Substitutions in a minibinder against a bacterial restriction endonuclease-like protein

Target sequence: MEHLSSFARYVERLGIYAADAPTHEDYGPQYPPVANPEQVSHWEHALYQALYARGLKPRVQHPVEQYTLDFGLFDGNRKLNIEVDGERYHREWDGELARRDVIRNQRLIELGWDVMRFWVYQVRDELDQCLDRIQTWAESSHG

Starting binder sequence: MISPEDEENLEIARMAVEENRLLMAREGLPFSLEGDPDDPELRYDYPMNKPVREFLSRPGLAERFRERLQ

Backbone model:
Amino acid sequence: MEHLSSFARYVERLGIYAADAPTHEDYGPQYPPVANPEQVSHWEHALYQALYARGLKPRVQHPVEQYTLDFGLFDGNRKLNIEVDGERYHREWDGELARRDVIRNQRLIELGWDVMRFWVYQVRDELDQCLDRIQTWAESSHG
Amino acid sequence: MISPEDEENLEIARMAVEENRLLMAREGLPFSLEGDPDDPELRYDYPMNKPVREFLSRPGLAERFRERLQ
């Protein structure tokens, strides 16, 4: 029964499990301190703040095996990987990057993750549309 | 005429398109490699779609790609 729908449970998705990061239960409205802040783009800060403002409290720089997810959003036993893809996918094909991304996505799906990927320009120029897709995922009843 | 590198990239592109289709299906959304800015369900351009479209626009590759989908 529980796996069919559950928005009502408050989610203890506040990240405390990053390796050397400080333990905390609530990231707050600002992008939290992380182990490698130079690896976090401007647009990840913007997306985090917008997600938090909507009550969607993602974990940032979330480790899964050898991968580091830009965002992990948890809802009961459901989990969503959100990625903001930079300029290397903006203009032209790069077969090595494409292969890497396909393998990564396949592995995350095998581990039970849903995956959403956004261009930087979508986060920059179409932020509400990005948030609407994420919020729809968060509000769905596993349907 | 298709180089070995292009053949490998065609397979990577096929894998990426199929993965995107499956991911959109999990959201309950229709898939479109091209998208449609006037249709709310098809308007969204999934990040891998643009590089795939760019690759397939190179001579001879779109035809070869469709053969791989059959």
């Amino acid at each position: 029964m529980e796996h069919l729908s559950s928005f009502a449970r408050y989610v203890e998705r506040l990240g405390i499990y990053a390796a050397d990061a400080p333990t905390h239960e609530d990231y707050g409205p600002q992008y939290p301190p992380v182990a490698n802040p130079e690896q976090v783009s401007h647009w990840e800060h913007a997306l985090y703040q917008a997600l938090y403002a909507r009550g969607l409290k993602p974990r940032v720089q979330h480790p899964v095996e050898q991968y580091t997810l830009d965002f992990g959003l948890f809802d009961g036993n459901r989990k969503l990987n959100i990625e903001v893809d930079g300029e290397r996918y903006h203009r032209e094909w790069d077969g090595e990057l494409a292969r890497r991304d396909v393998i990564r996505n396949q592995r995350l799906i095998e581990l039970g993750w849903d995956v959403m990927r956004f261009w930087v320009y979508q986060v920059r120029d179409e932020l509400d549309q990005c948030l609407d897709r994420i919020q729809t995922w968060a509000e769905s009843s596993h349907g | 005429m298709i180089s070995p590198e292009d053949e490998e990239n065609l397979e990577i592109a096929r894998m990426a398109v199929e993965e995107n289709r499956l991911l959109m299906a999990r959201e309950g959304l229709p898939f479109s490699l091209e998208g449609d800015p006037d249709d709310p369900e098809l308007r969204y351009d999934y990040p891998m779609n643009k590089p795939v479209r760019e690759f397939l626009s190179r001579p001879g590759l779109a035809e070869r790609f469709r053969e791989r989908l059959q």

The target is a bacterial restriction endonuclease type II-like domain-containing protein, and the 70-residue binder meets it with two helices. The site runs from a loop bearing W93, along a helical face from G95 to I109, to a strand spanning D114 to W119 and the nearby Y121, Q122, Q129 and R133. All structures and binding effects described here are computed predictions, not measurements. Each mutant is made from the best design so far and compared with it.

In this model, P47->E appears to leave the starting binder much worse at binding the target. The proline, in the binder's second helix, rests against target R117 and W119, while the glutamate mutant cannot be placed reliably. Trading a compact ring for a flexible, charged side chain may cost packing that this design cannot make up.

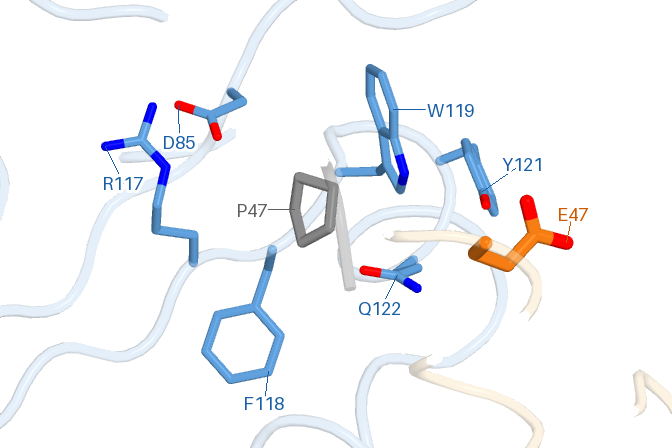
P47->E laid onto the earlier pose, with the old side chain gray, the new one orange and target residues, including R117, W119 and Y121, blue. The close-ups each come from a single predicted structure, whose polar contacts are dashed; a bond that most other predictions lack is treated as absent in the text.

Y46->F, also in the second helix, is predicted to weaken affinity sharply. The tyrosine only grazes target V115 and W119, yet removing its hydroxyl leaves no dependable model of the complex. These light contacts do not explain so large a loss.

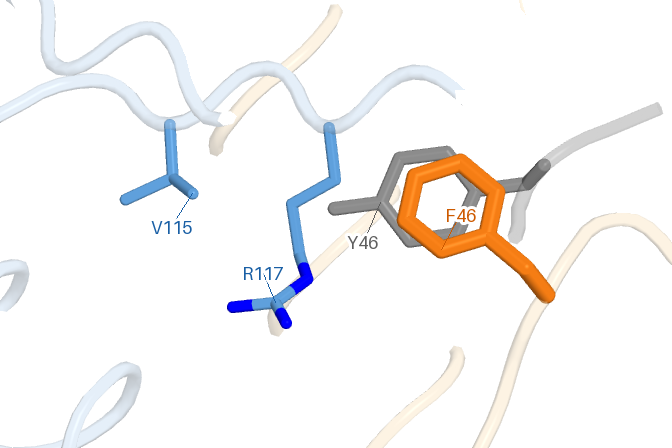
Y46->F laid onto the earlier pose, beside target V115 and R117.

When introduced into this binder, E54->L is expected to impair binding severely. From the second helix, the glutamate lies against target E92 and hydrogen bonds to the backbone of target W93. The mutant's placement is uncertain, plausibly because a leucine side chain cannot supply that bond.

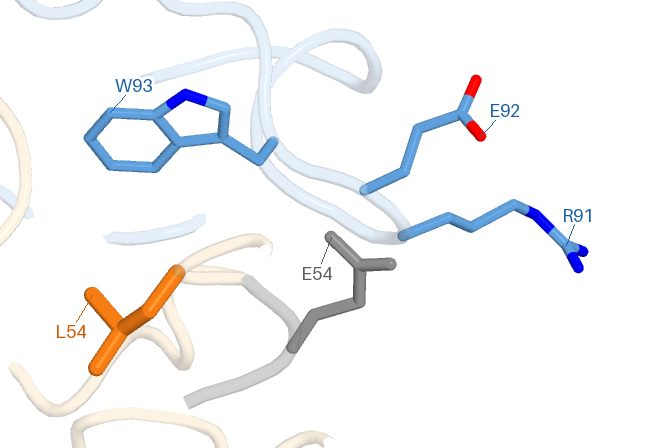
E54->L laid onto the earlier pose, with target R91, E92 and W93.

Introduced into the first helix, M15->W gives a lower predicted affinity. The methionine packs against target V102, and no clear binding mode emerges with tryptophan. A rigid indole may fit this helical surface less readily than a slender, flexible chain.

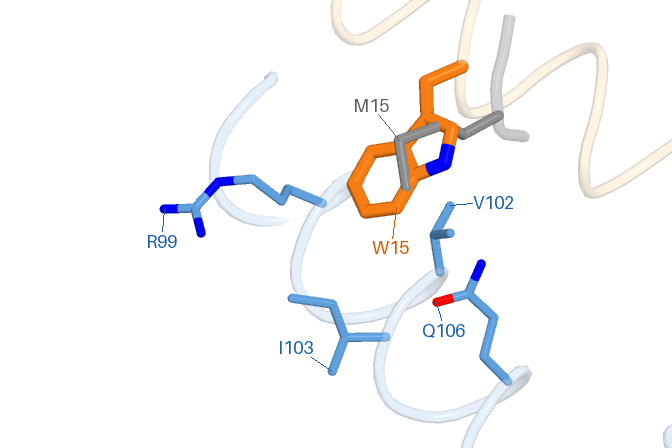
M15->W with target R99, V102, I103 and Q106.

For R43->H, the computed binding outlook is negative. The arginine reaches from the second helix to hydrogen bond with target Q129, whereas the histidine mutant has no well-defined position on the target. Histidine is shorter and mostly uncharged, so either reach or charge could matter.

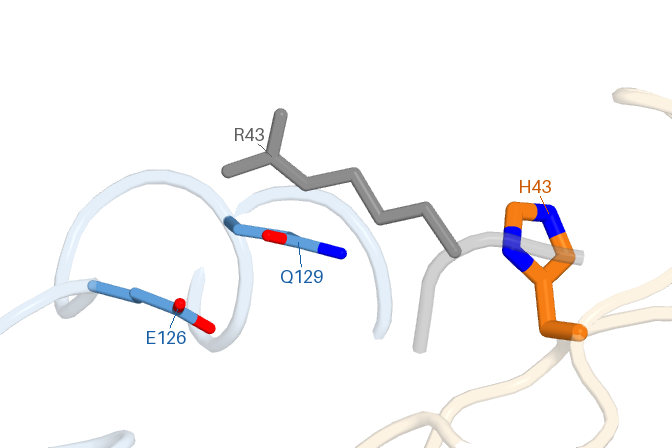
R43->H laid onto the earlier pose, near target E126 and Q129.

In the model, Y44->E appears to make the binder far worse at binding. This second-helix tyrosine lies against target Q122, Q129 and R133, and the mutant does not dock convincingly. Although glutamate could in principle pair with R133, the broad ring seems to be worth more.

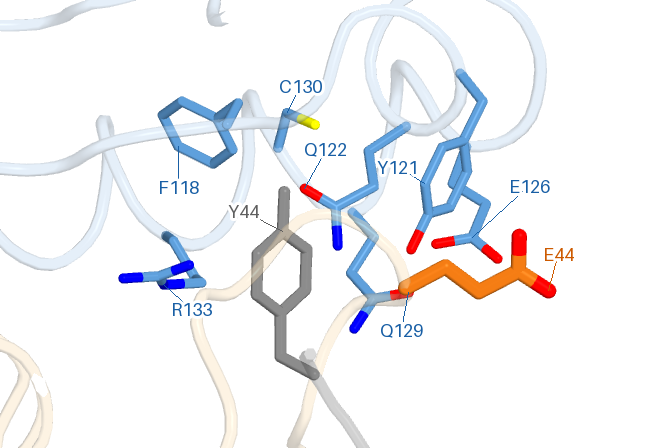
Y44->E laid onto the earlier pose, with target residues including F118, Q122, Q129 and R133.

N9->A greatly weakens predicted affinity. The asparagine, in the first helix, both touches and hydrogen bonds to target W93. Alanine has less reach and no polar group, which may be why no trustworthy complex is found. The starting binder remains the best design so far.

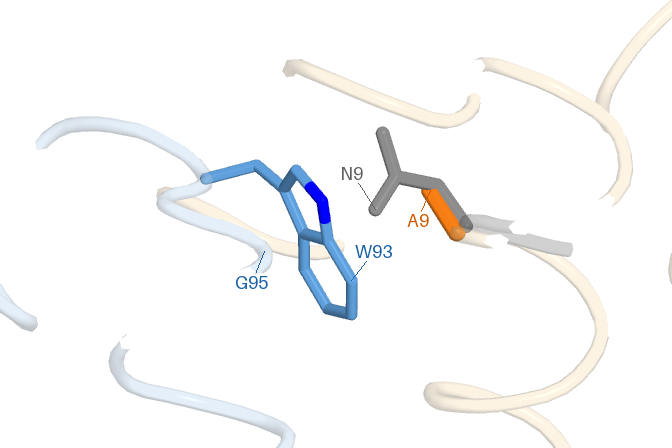
N9->A laid onto the earlier pose, beside target W93 and G95.

When introduced into the first helix, E27->Q improves modelled binding. The glutamate contacts target M116 and forms a salt bridge with R133. Glutamine keeps the M116 contact, hydrogen bonds to R133 and adds a bond to the backbone of target V115. Unlike a carboxylate, its amide can donate hydrogen bonds, which may suit the strand. Elsewhere, binder Y44 gains a bond to the backbone of target R117, and binder N9 loses its bond to target W93. The substitution is carried forward.

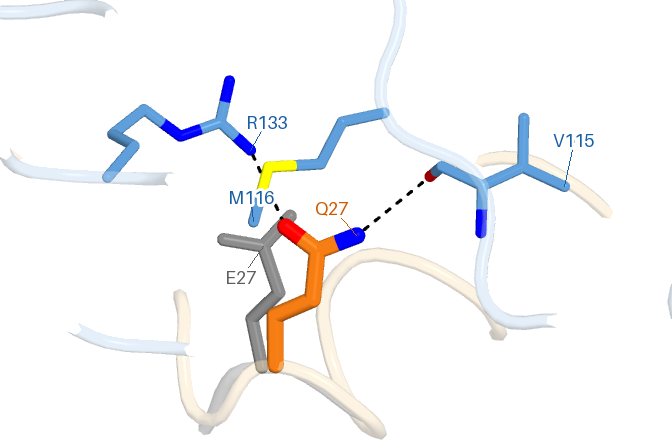
E27->Q with target V115, M116 and R133.

Introduced into the binder that now carries Q27, P47->E gives an improved predicted affinity. Here the proline sits against target R117, F118 and W119. The glutamate instead packs against Y121 and Q122, hydrogen bonds to Y121 and makes a backbone hydrogen bond with W119, gains that apparently outweigh the like charge of nearby target E126. Binder L23, Y44 and M48 pick up contacts with target D114, M116 and W119, respectively. Meanwhile, binder Q27 lets go of target V115 and M116, and Y44 leaves target Q122.

The same substitution was strongly disfavored in the starting binder, which differs only at position 27, so its effect depends on that residue. The design with Q27 and E47 becomes the best so far.

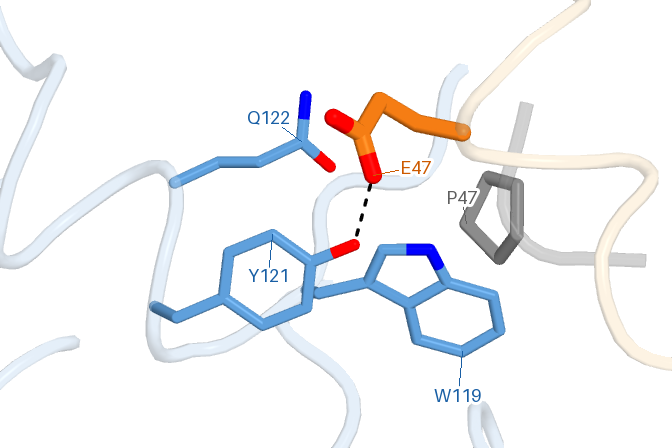
P47->E, with the old binder laid onto the new pose, beside target W119, Y121 and Q122.

The predicted binding outlook for A13->F is strongly negative. This first-helix alanine sits directly against target W93, and the phenylalanine mutant finds no reliable fit. A space suited to a methyl group probably cannot take a ring.

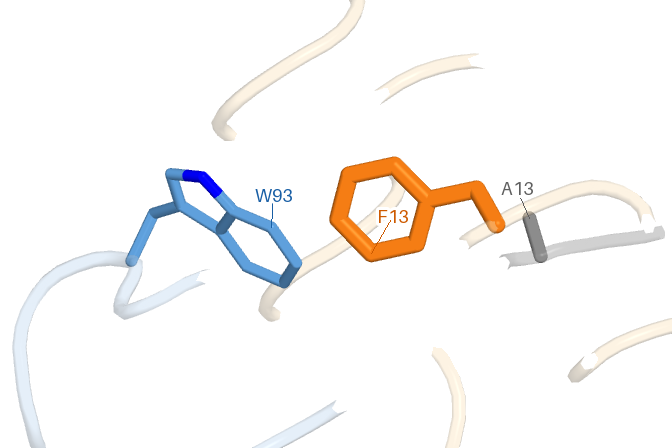
A13->F next to target W93.

In this model, A13->M also appears to leave the binder much worse at binding. Methionine still touches target W93, but other contacts shift. Binder R26 and Q27 gain bonds to the target backbone at G112 and V115, and Q27 replaces binder L23 against target D114. Binder Y44 loses both target M116 and its bond to the R117 backbone. Together, the two mutants suggest that bulk at position 13 disturbs how the binder sits.

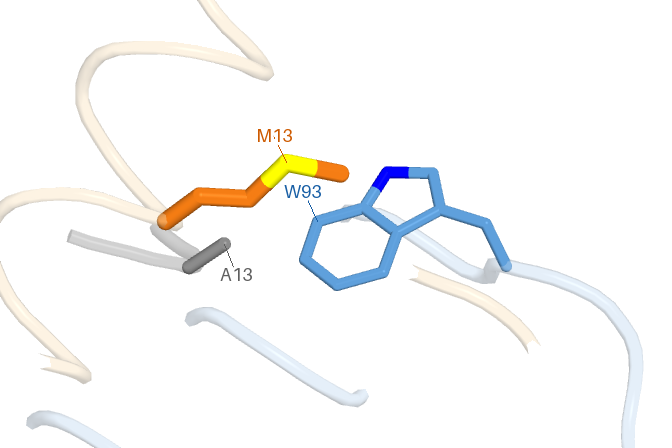
A13->M next to target W93.

Y44->L is computed to weaken affinity greatly. In the best design so far, the tyrosine packs against target M116, F118 and R133 and hydrogen bonds to the R117 backbone. With leucine, the bound arrangement is unresolved. Since neither an acidic nor an aliphatic replacement serves, the position seems to need the ring, its hydroxyl or both.

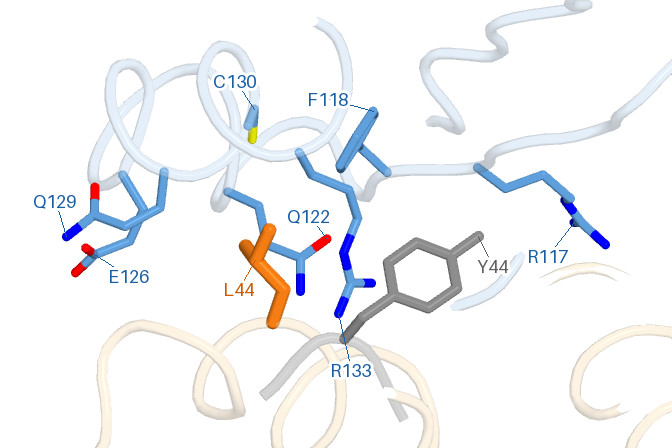
Y44->L among target residues including R117, F118, Q129 and R133.

When introduced into this binder, Q27->K is predicted to impair binding heavily. The glutamine now rests against target W137, and the lysine mutant cannot be positioned with any certainty. Repulsion from nearby target R133 is a possible cause, though the W137 contact alone does not account for the result.

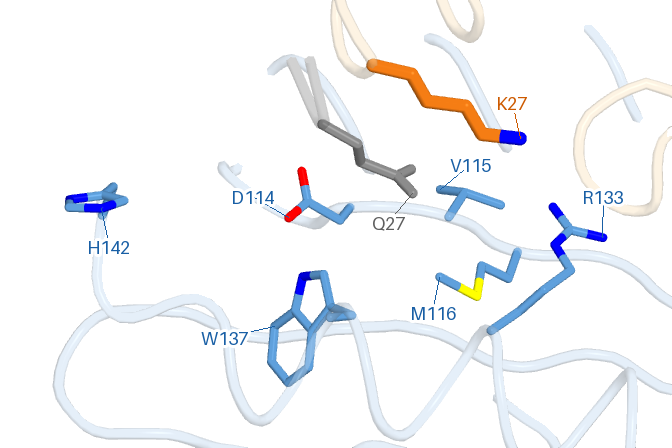
Q27->K with target residues including D114, R133 and W137.

Placed in the first helix, I12->W gives a badly compromised affinity in the model. Isoleucine fits among target W93, A98 and R99, whereas tryptophan contacts R99 and V102, giving up W93 and A98. Binder L23 and E54 lose their packing against target D114 and E92, and binder K50 loses its bond to target Y121. New contacts from binder Q27 and Y44 to target D114 and R117 do not compensate. The indole is probably too large for the space beside W93.

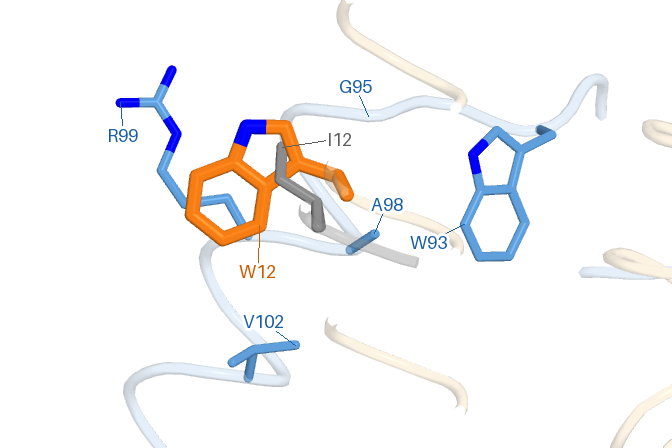
I12->W with target W93, G95, A98, R99 and V102.

For E19->T, the computed binding outlook is strongly positive. The glutamate, in the first helix, lies against target V102 and Q106. Threonine packs against N105 and Q106 and hydrogen bonds to Q106. Binder I12 gains contact with target G95, and binder R26 reaches target I109 and bonds to the G112 backbone. Binder L23 loses target D114, and binder M48 loses target R117 and W119. A short, neutral side chain may let the first helix settle more snugly along the target. This substitution is kept.

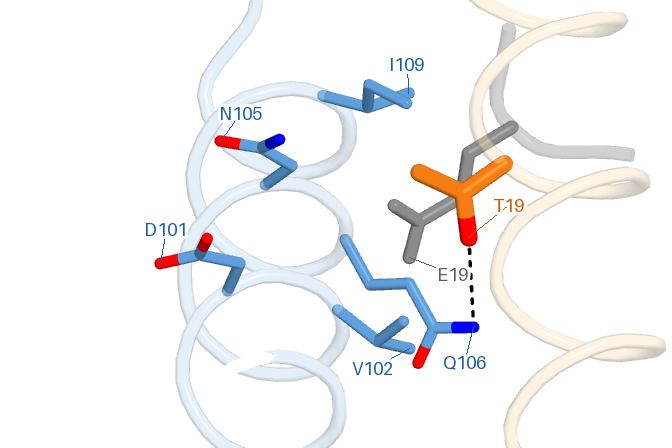
E19->T with target D101, V102, N105, Q106 and I109.

In this model, N9->Y appears to leave the binder far worse at binding. In the best design so far, the asparagine again hydrogen bonds to target W93 as well as touching it. Tyrosine contacts W93 and G95 without that bond. Binder Y44 and E47 lose their backbone-mediated bonds with target R117 and W119, and binder Q27 trades target W137 for a bond to the V115 backbone. Taken with the alanine mutant, this suggests a need for a small polar side chain.

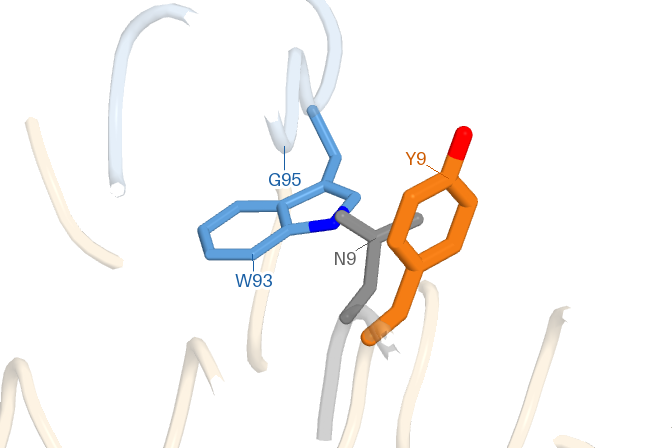
N9->Y beside target W93 and G95.

The best design overall carries E19->T/E27->Q/P47->E. It is predicted to bind far better than the start, and its interface is modelled with confidence.

Final binder sequence: MISPEDEENLEIARMAVETNRLLMARQGLPFSLEGDPDDPELRYDYEMNKPVREFLSRPGLAERFRERLQ

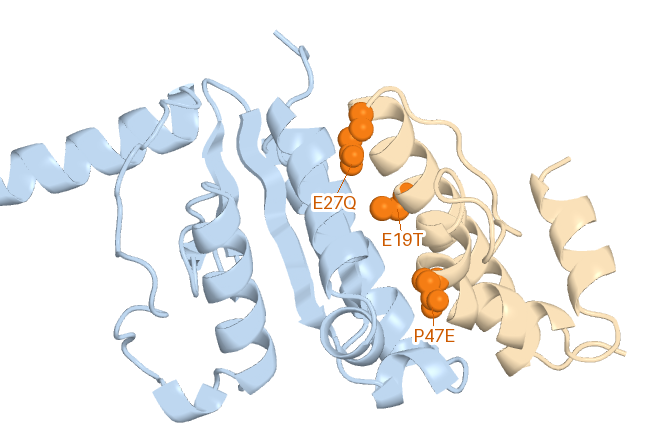
The whole final complex, with the target pale blue, the binder pale orange and the side chains from E19->T/E27->Q/P47->E as orange spheres.

The predictions favor a binder that closely surrounds target W93, with a small hydrogen-bonding residue at position 9, a branched aliphatic one at 12, alanine at 13 and a glutamate at 54 to bond with the loop backbone. Binder V52 and F55 also touch W93, though neither was varied. Along the target helix, the predictions prefer flexible methionine at binder position 15 and short, neutral threonine at 19. Around the target strand and the residues beyond it, they favor a neutral amide at binder position 27, arginine at 43 and tyrosines at 44 and 46, although contacts do not explain the preference at 46. Glutamate at 47 is favored with Q27 but not with E27. The changes to avoid in the binder are added bulk at 9, 12, 13 or 15, lysine at 27, loss of either tyrosine, and removal of the hydrogen-bonding groups at 9, 43 or 54.